The target is the dinitrogenase iron-molybdenum cofactor biosynthesis domain-containing protein from Bradyrhizobium.

Target sequence: MKIDSTTFGTITIDGKTYEHDVVVRLSGEIVKRKKKLSKKLHGTSHVLSEDEARFLFERGCDQVVIGSGQMGNVHLSPEAEAYFERKGCEVLLKPTPEAIQMFNRSRARRIGLFHVTC

Starting nanobody, numbered sequentially along its chain: QVQLVESGGGLVQAGGSLRLSCAASGFTFSKNSMWWYRQAPGKEREWVAAITRSGGRTWYADSVKGRFTISRDNAKNTVYLQMNSLKPEDTAVYYCNVIVELPGDGAGYYWGQGTQVTVSA

Modelled complex:
Amino acid sequence: MKIDSTTFGTITIDGKTYEHDVVVRLSGEIVKRKKKLSKKLHGTSHVLSEDEARFLFERGCDQVVIGSGQMGNVHLSPEAEAYFERKGCEVLLKPTPEAIQMFNRSRARRIGLFHVTC
Amino acid sequence: QVQLVESGGGLVQAGGSLRLSCAASGFTFSKNSMWWYRQAPGKEREWVAAITRSGGRTWYADSVKGRFTISRDNAKNTVYLQMNSLKPEDTAVYYCNVIVELPGDGAGYYWGQGTQVTVSA
């Protein structure tokens, strides 16, 4: 599977364009980001919560690639970072245009979360 | 305008206690989680504790678990850090932090000026 491109507000994956934040599972399945898991705890989806990290994590994951938006405004909370560390899962967090390149180049068993606006 | 003002730092002997306060203004305090960080001389800033907007959940760095307690009083727009069984390695400037959602799908990241904690042997 290949992440083809991103524009402000969109991401195109295997020729299909999504107009919302997406999660790419280990299987390659594309699902919608669960922003509520962060908004409920912290009052904003710009800080990725431990609960959202638990939703993202899959057993056997070596790497999570996070596209933080076109302007890089999404951050991983320190408690969510600690969660991935305990699971042995490396976090790669970059602005979304860079993150999709990293995701495509990676040979690891990886998941992706891609914020497509700011 | 978002402002965070830490207080309560000082000099204390090892084994002692201090309570830090962070007074917040310029945003809706009860809608936002709060974090404490610290920075020792020559080291990078490190996370200490976090508390949800309601106060219903808390998290701690391993180095402070069982010794430090984060709490909040939403009526007073204040977050606290109770520090017990202090060690010399807890010597640092302590900062509170908030992340506020801004118009246009943006985020504002705000820090206080910090308060010095010095723990003598």
């Amino acid at each position: 599977m290949k992440i083809d491109s991103t524009t402000f507000g969109t991401i195109t994956i295997d020729g299909k364009t999504y107009e919302h934040d997406v999660v790419v599972r280990l299987s390659g399945e594309i699902v919608k980001r669960k922003k509520k898991l962060s908004k409920k705890l912290h009052g904003t989806s710009h800080v990725l919560s431990e609960d959202e990290a638990r939703f993202l994590f899959e057993r056997g994951c070596d790497q999570v690639v996070i596209g933080s938006g076109q302007m890089g405004n999404v951050h991983l909370s320190p408690e969510a970072e600690a969660y991935f560390e305990r699971k042995g899962c490396e976090v790669l967090l970059k602005p979304t245009p860079e993150a999709i390149q990293m995701f495509n180049r990676s040979r690891a068993r990886r998941i992706g979360l891609f914020h497509v606006t700011c | 305008q978002v402002q965070l003002v830490e207080s309560g730092g000082g000099l204390v002997q090892a084994g002692g206690s201090l309570r830090l306060s962070c007074a917040a203004s310029g945003f809706t305090f009860s809608k936002n989680s709060m974090w404490w960080y610290r920075q020792a001389p020559g080291k990078e800033r490190e996370w200490v504790a976090a508390i949800t907007r309601s106060g219903g959940r808390t998290w701690y760095a391993d180095s402070v678990k069982g010794r430090f307690t984060i709490s909040r009083d939403n009526a007073k727009n204040t977050v606290y850090l109770q520090m017990n069984s202090l060690k010399p390695e807890d010597t640092a400037v302590y900062y509170c932090n908030v992340i506020v959602e801004l118009p246009g799908d943006g985020a504002g990241y705000y820090w206080g000026q910090g308060t010095q904690v010095t723990v003598s042997a």

Every structure here, and every gain, loss or tie in binding, is a computed estimate rather than a measurement.

## Variant 1

Should R53H+W59R be avoided?

Result: Yes, predicted binding drops sharply. In the binder's CDR2, H53 keeps the hydrogen bond to the backbone of target K40. W59 lay against target L41, H42 and E79 and hydrogen-bonded to E50. R59 keeps the E79 contact and forms a salt bridge with E50, but binder R57 loses its own bridge there. Arginine probably cannot replace the broad ring against L41 and H42.

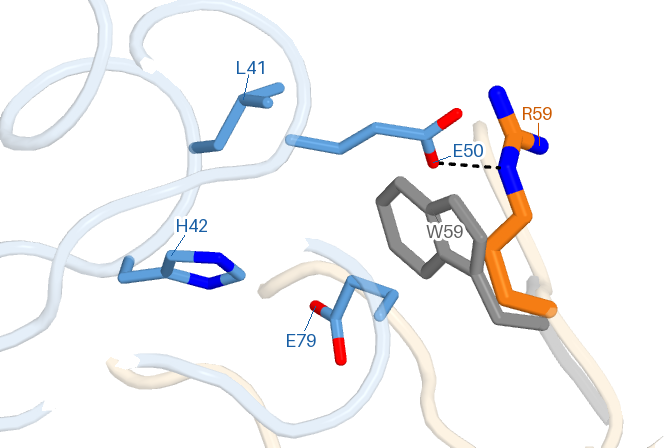
W59R beside target L41, H42, E50 and E79, with the old side chain gray, the new one orange and target residues blue. Each close-up shows one of several predicted models, with close polar atoms joined by dashes; the discussion ignores those that don't recur across predictions.

## Variant 2

Does S33T+R53V gain or lose affinity?

Result: It loses a great deal of predicted affinity. In CDR1, T33 keeps serine's hydrogen bonds to target H42 and the L41 backbone. V53 trades the bond to target K40 for contact with H42, while binder W35 loses touch with H42. Two branched side chains may crowd this histidine.

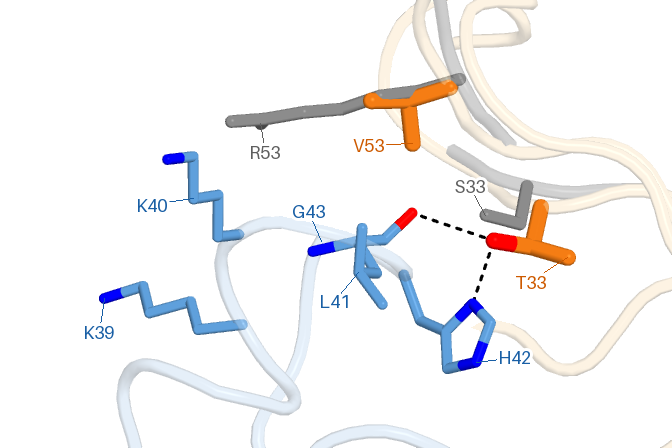
S33T and R53V with target K40, L41 and H42.

## Variant 3

What is the verdict on D105H+Y109F?

Result: Beneficial, by prediction, making this the best design so far. In CDR3, D105 contacted target H46, T117 and C118, whereas H105 makes only a backbone hydrogen bond to N73. F109 rests on target H75 as tyrosine did, and binder E101 swaps packing against H46 for a hydrogen bond. These contacts do not clearly explain the gain.

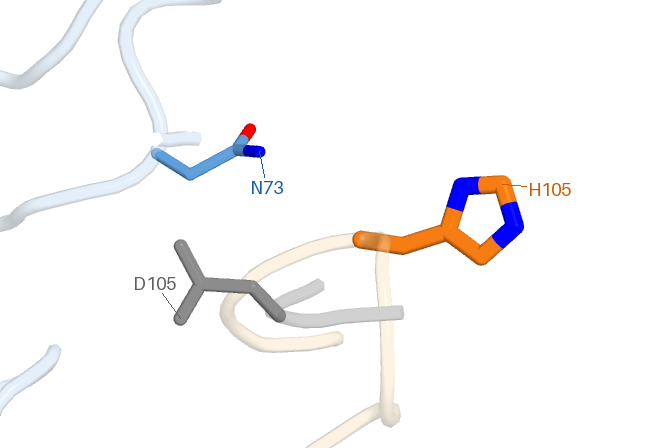
D105H near target N73, with the old binder laid onto the new pose.

## Variant 4

Does T52S+H105D favour binding or disfavour it?

Result: It favours predicted binding and becomes the best design so far, retaining F109. The restored aspartate hydrogen-bonds to target H46, T117 and the C118 backbone. In CDR2, S52 still touches target L41, and neighbouring R53 gains a backbone-to-backbone hydrogen bond with it. The smaller serine may let the loop settle closer, though either change could be responsible.

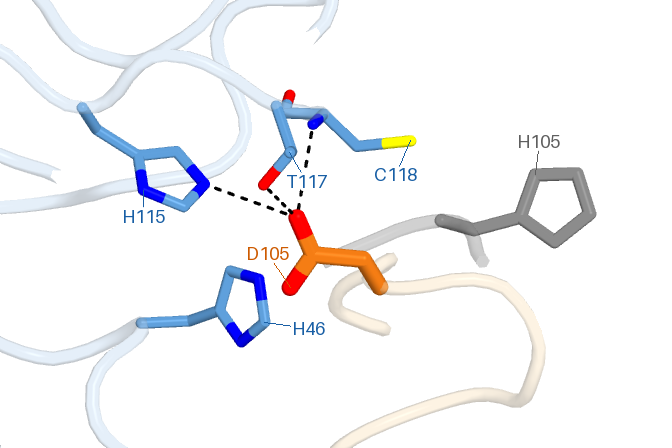
H105D with target H46, T117 and C118, the old binder laid onto the new pose.

## Variant 5

Does I99P+E101Q compromise recognition of the target?

Result: Yes, predicted recognition suffers severely, and no reliable binding pose emerges. Binder I99 had rested on target V47, and E101 on T44 and H46. Proline restricts the backbone and lacks an amide hydrogen, so it may distort the base of CDR3.

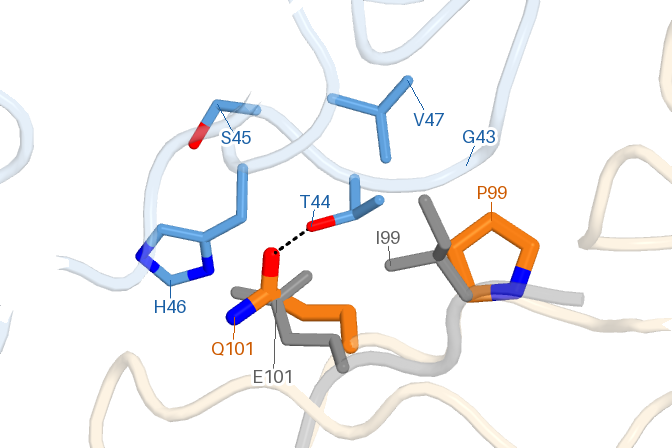
I99P and E101Q near target T44, H46 and V47.

## Variant 6

Should S33Y+D105R be avoided?

Result: Yes, predicted binding falls steeply, and the binder cannot be placed with confidence. Tyrosine is probably too large for the spot where S33 bonds to target L41 and H42. Arginine also reverses the charge facing target H46 and T117, so the blame may be shared.

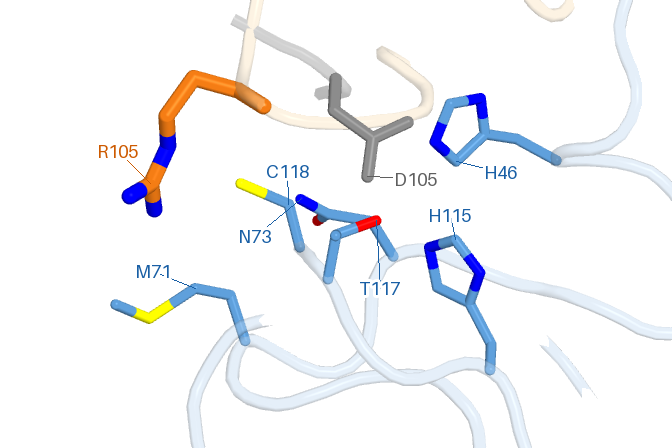
D105R near target H46, T117 and C118, with the variant laid onto the earlier pose.

## Variant 7

Does R53K+D105E gain or lose affinity against the best design so far?

Result: Neither; predicted affinity is conserved, and the changes are not kept. K53 preserves the bond to target L41, which uses only backbone atoms. E105 gives up aspartate's hydrogen bonds and merely grazes target N73, suggesting that those bonds are dispensable.

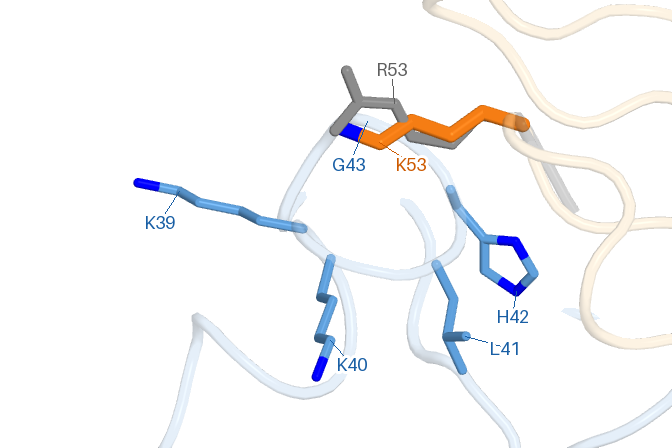
R53K beside target K40, L41 and H42.

## Variant 8

What is the verdict on R53D+W59I?

Result: Strongly detrimental in the prediction, with no trustworthy pose. Isoleucine has neither the ring that W59 spreads over target L41, H42 and E79 nor its hydrogen-bond donor for E50. That is a plausible cause, although the charge reversal at binder position 53 may contribute.

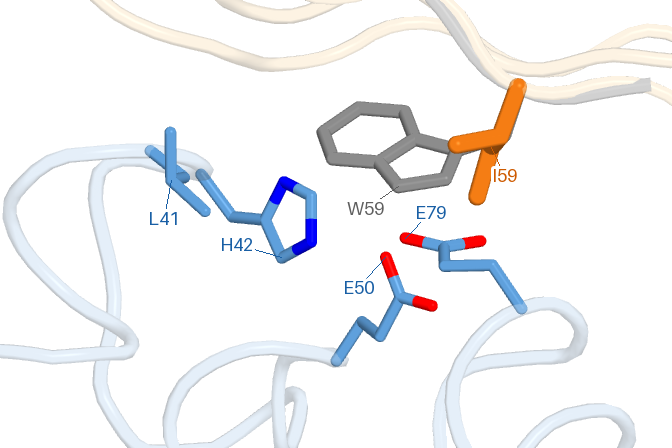
W59I near target L41, H42, E50 and E79, with the variant laid onto the earlier pose.

## Variant 9

Does I99V+D105E favour binding or disfavour it?

Result: Neither, the prediction suggests, so the best design so far stands. V99 still covers target V47, so a shorter hydrophobic side chain seems sufficient. E105 keeps the backbone bond to target H46 and contact with C118, but loses the other hydrogen bonds.

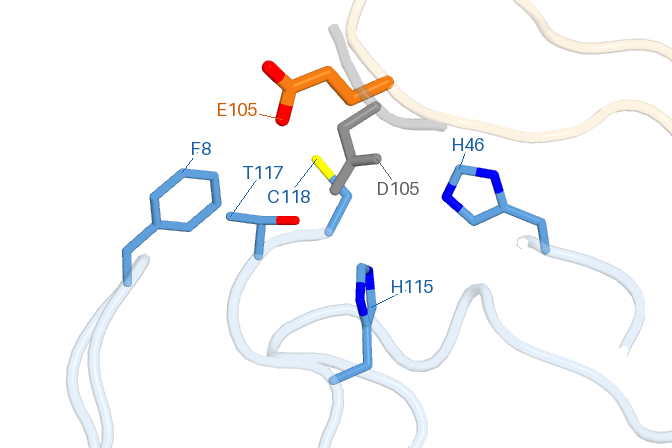
D105E with target H46, T117 and C118.

## Variant 10

Does S33T+E101V compromise recognition?

Result: Yes, predicted recognition weakens. T33 keeps most of serine's contacts but loses a backbone bond to target H42. V101 touches target T44 but no longer H46. Binder S52, R53 and R57 all lose contacts with target L41, hinting that CDR2 has been nudged away.

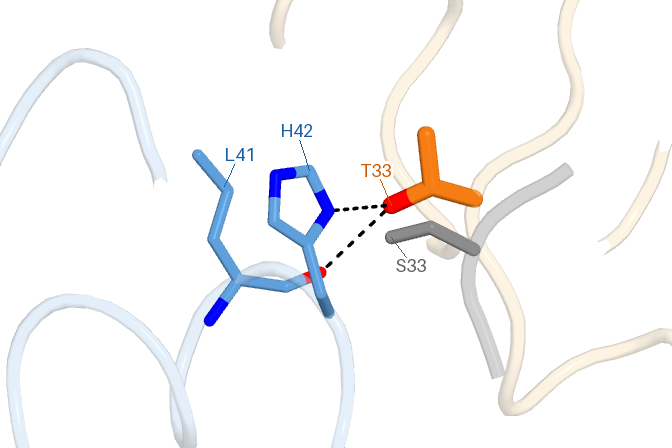
S33T against target L41 and H42.

## Variant 11

Should R57S+I99L be avoided?

Result: Yes, predicted binding drops. In CDR2, R57 lay along target L41 and formed salt bridges with E50 and D51, while serine only brushes L41. L99 keeps target V47 and adds H75, but binder D105 loses a bond to H46. The missing charge pairs are the likeliest cost.

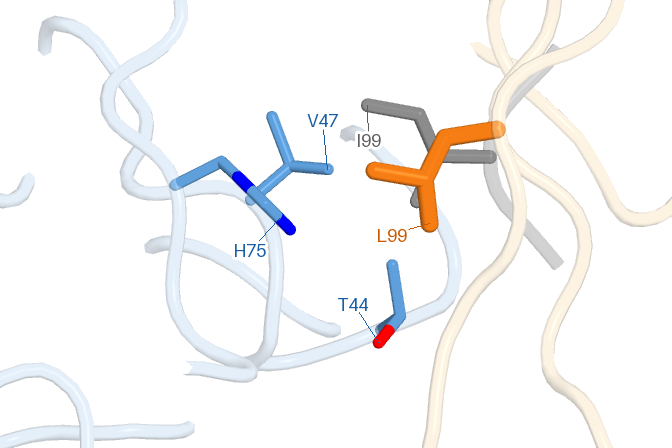
I99L among target T44, V47 and H75.

## Variant 12

Does K31N+W35K gain or lose affinity?

Result: It loses predicted affinity heavily, leaving the pose uncertain. In CDR1, K31 only skimmed the target, whereas W35 lay against target H42, V47 and P78 and hydrogen-bonded to E79. Lysine could pair with E79, but probably cannot fill this largely nonpolar site.

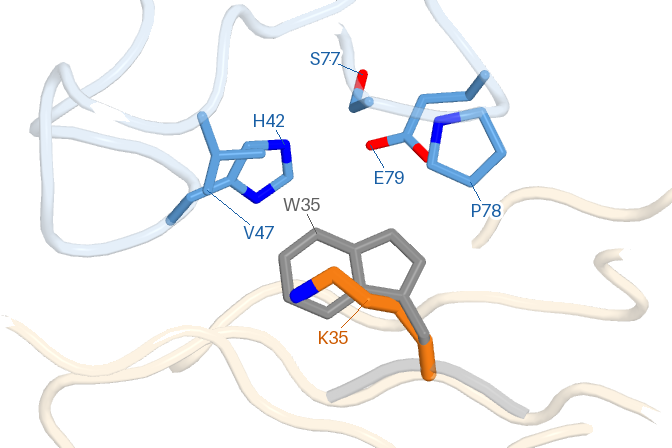
W35K near target H42, V47, P78 and E79, with the variant laid onto the earlier pose.

## Variant 13

What is the verdict on S52M+E101H?

Result: Predicted to be very detrimental. M52 still touches target L41, but binder R53 loses its backbone bond there, perhaps displaced by the added bulk. H101 makes only faint contact with target T44 and H46, where glutamate packed, and binder D105 loses bonds to H46 and C118.

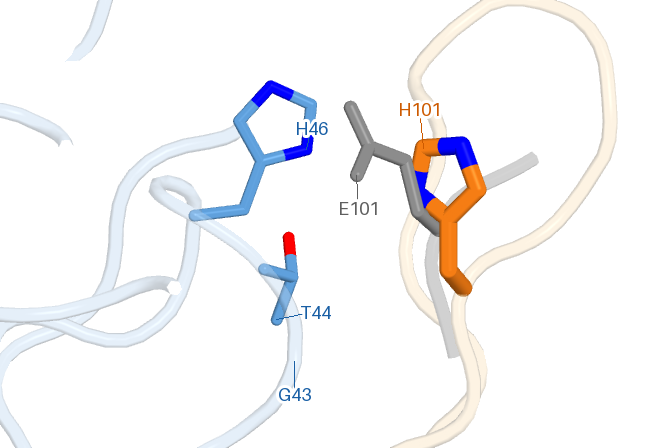
E101H beside target G43, T44 and H46.

## Variant 14

Does S33N+D105I favour binding or disfavour it?

Result: It strongly disfavours predicted binding. N33 keeps most of serine's bonds, while I105 leaves target H46, T117 and C118. Binder W35 loses target V47, and S52 and R53 lose L41, despite new contacts with target A82 and R86. Since position 105 has shed its contacts harmlessly before, the larger residue at 33 is suspect.

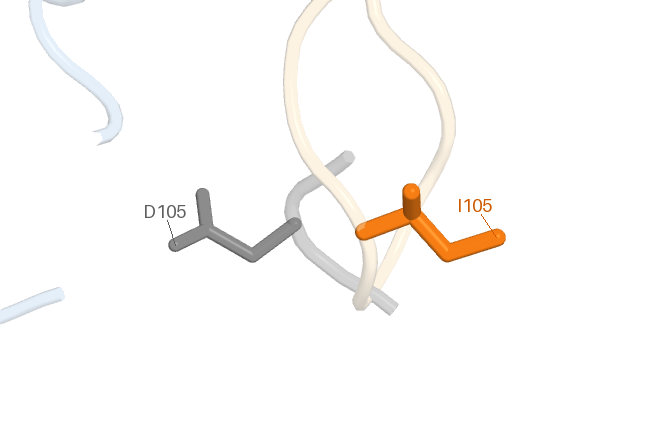
D105I, with the old binder laid onto the new pose and no target residue close enough to draw.

## Variant 15

Does E101Y+D105E compromise recognition?

Result: No, predicted recognition is essentially unaffected, and neither change is kept. Y101 holds on to target H46 and exchanges T44 for N73. E105 has no lasting contact, and binder W35 loses target H42. The tyrosine ring may compensate for these losses.

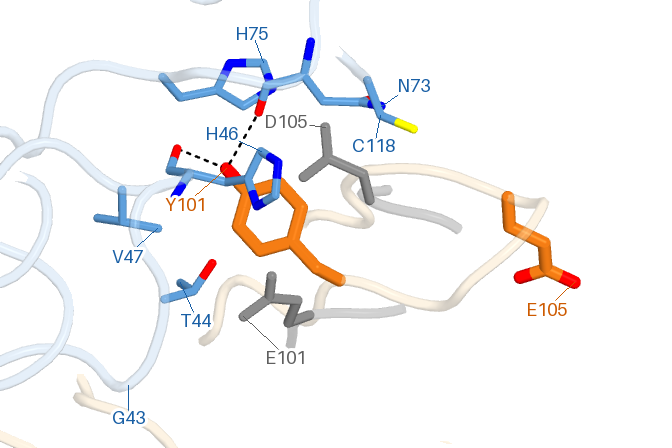
E101Y and D105E with target T44, H46, N73 and C118.

## Variant 16

Should W59D+F109Y be avoided?

Result: Yes, predicted binding collapses and no dependable pose is found. Y109 merely restores the starting residue that faced target H75, which points to D59. It removes the large ring and puts a negative charge near target E50 and E79, probably repelling both.

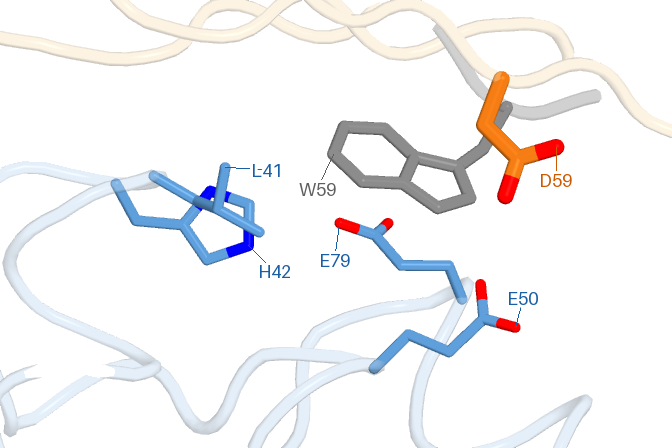
W59D near target L41, H42, E50 and E79.

## Variant 17

Does K31V+R57D gain or lose affinity?

Result: It loses much of its predicted affinity. V31, like lysine, hardly reaches target H42 and G43. D57 still touches target L41, but the salt bridges to E50 and D51 are gone. Setting an acid against two acids probably explains the drop.

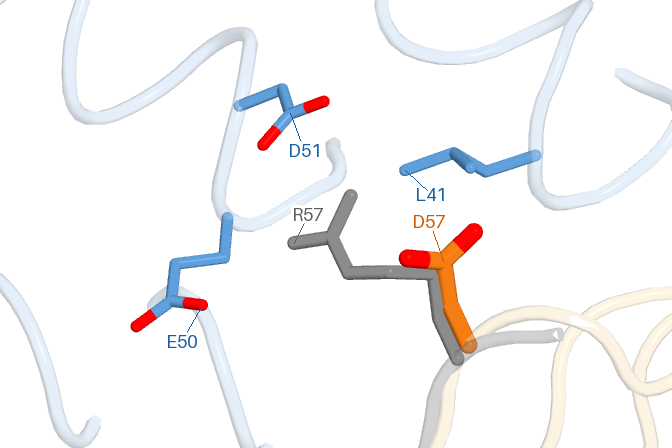
R57D with target L41, E50 and D51.

## Variant 18

What is the verdict on G106M+F109Q?

Result: Beneficial in the prediction, so this becomes the best design so far. In CDR3, G106 scarcely met the target, whereas methionine's long, flexible side chain settles against target N73 and C118. Q109 largely withdraws from target H75, which binder I99 now contacts, and binder A107 gains a backbone bond to N73. The added packing plausibly helps, but neither change is tested alone.

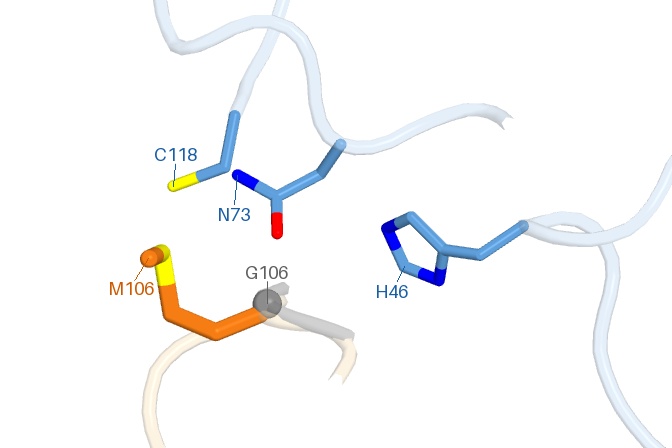
G106M with target H46, N73 and C118.

## Variant 19

Does S33T+R53K favour binding or disfavour it?

Result: It disfavours predicted binding and is not kept. T33 retains serine's contacts, and K53 keeps the backbone bond to target L41 but stops packing against it. Binder W35 loses target H42. R53K was tolerated in variant 7, while every variant with T33 fares worse, so threonine's extra methyl is the likelier problem.

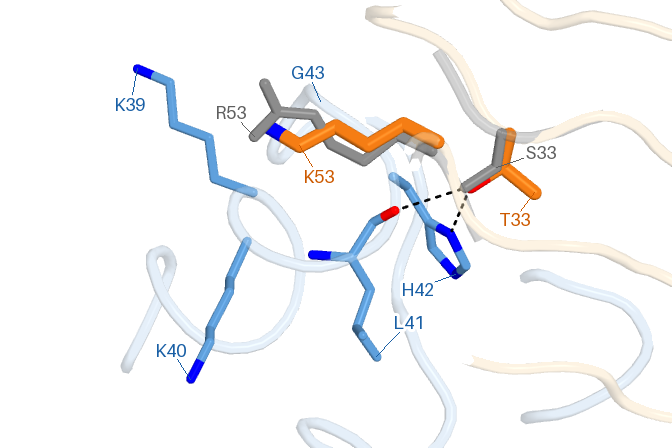
S33T and R53K beside target K40, L41 and H42.

## What this target wants

The best design overall is variant 18, which differs from the start by T52S+G106M+Y109Q. It is predicted to bind far better, with a confidently modelled interface.

Final sequence: QVQLVESGGGLVQAGGSLRLSCAASGFTFSKNSMWWYRQAPGKEREWVAAISRSGGRTWYADSVKGRFTISRDNAKNTVYLQMNSLKPEDTAVYYCNVIVELPGDMAGQYWGQGTQVTVSA

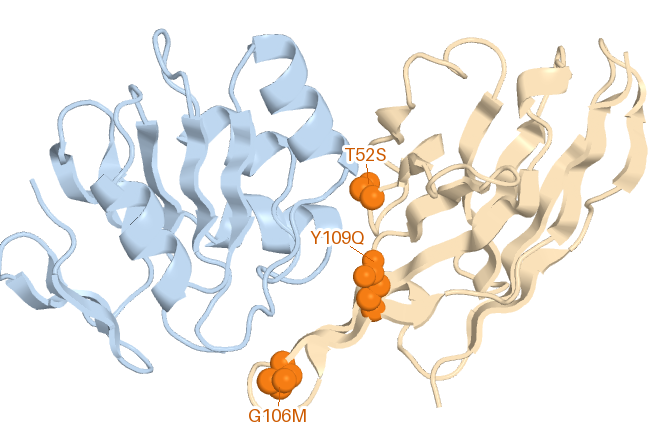
The final complex, target pale blue and binder pale orange, with side chains that differ from the start as orange spheres.

Changes came in pairs, so preferences at single positions are inferences. The predictions favour a binder that closely surrounds target L41 and H42, with a small serine at 33, a small residue at 52 and a backbone bond from 53, where arginine is retained. They favour tryptophans at 35 and 59, which combine broad packing with hydrogen bonds to target E79 and E50 respectively. Binder R57 supplies positive charge for target E50 and D51, and framework W47, never varied, covers target P78 and E79.

In CDR3, they favour isoleucine or valine at 99 against target V47, and glutamate or possibly tyrosine at 101 against H46. Methionine at 106, alongside glutamine at 109, extends the interface over target N73 and C118. Position 105 tolerates aspartate, glutamate or histidine, and 109 need not be aromatic.

The predictions argue against enlarging 33, adding bulk at 52, replacing the tryptophan at 35 or 59, putting proline at 99, and removing the positive charge at 57 or placing acids at 57 or 59.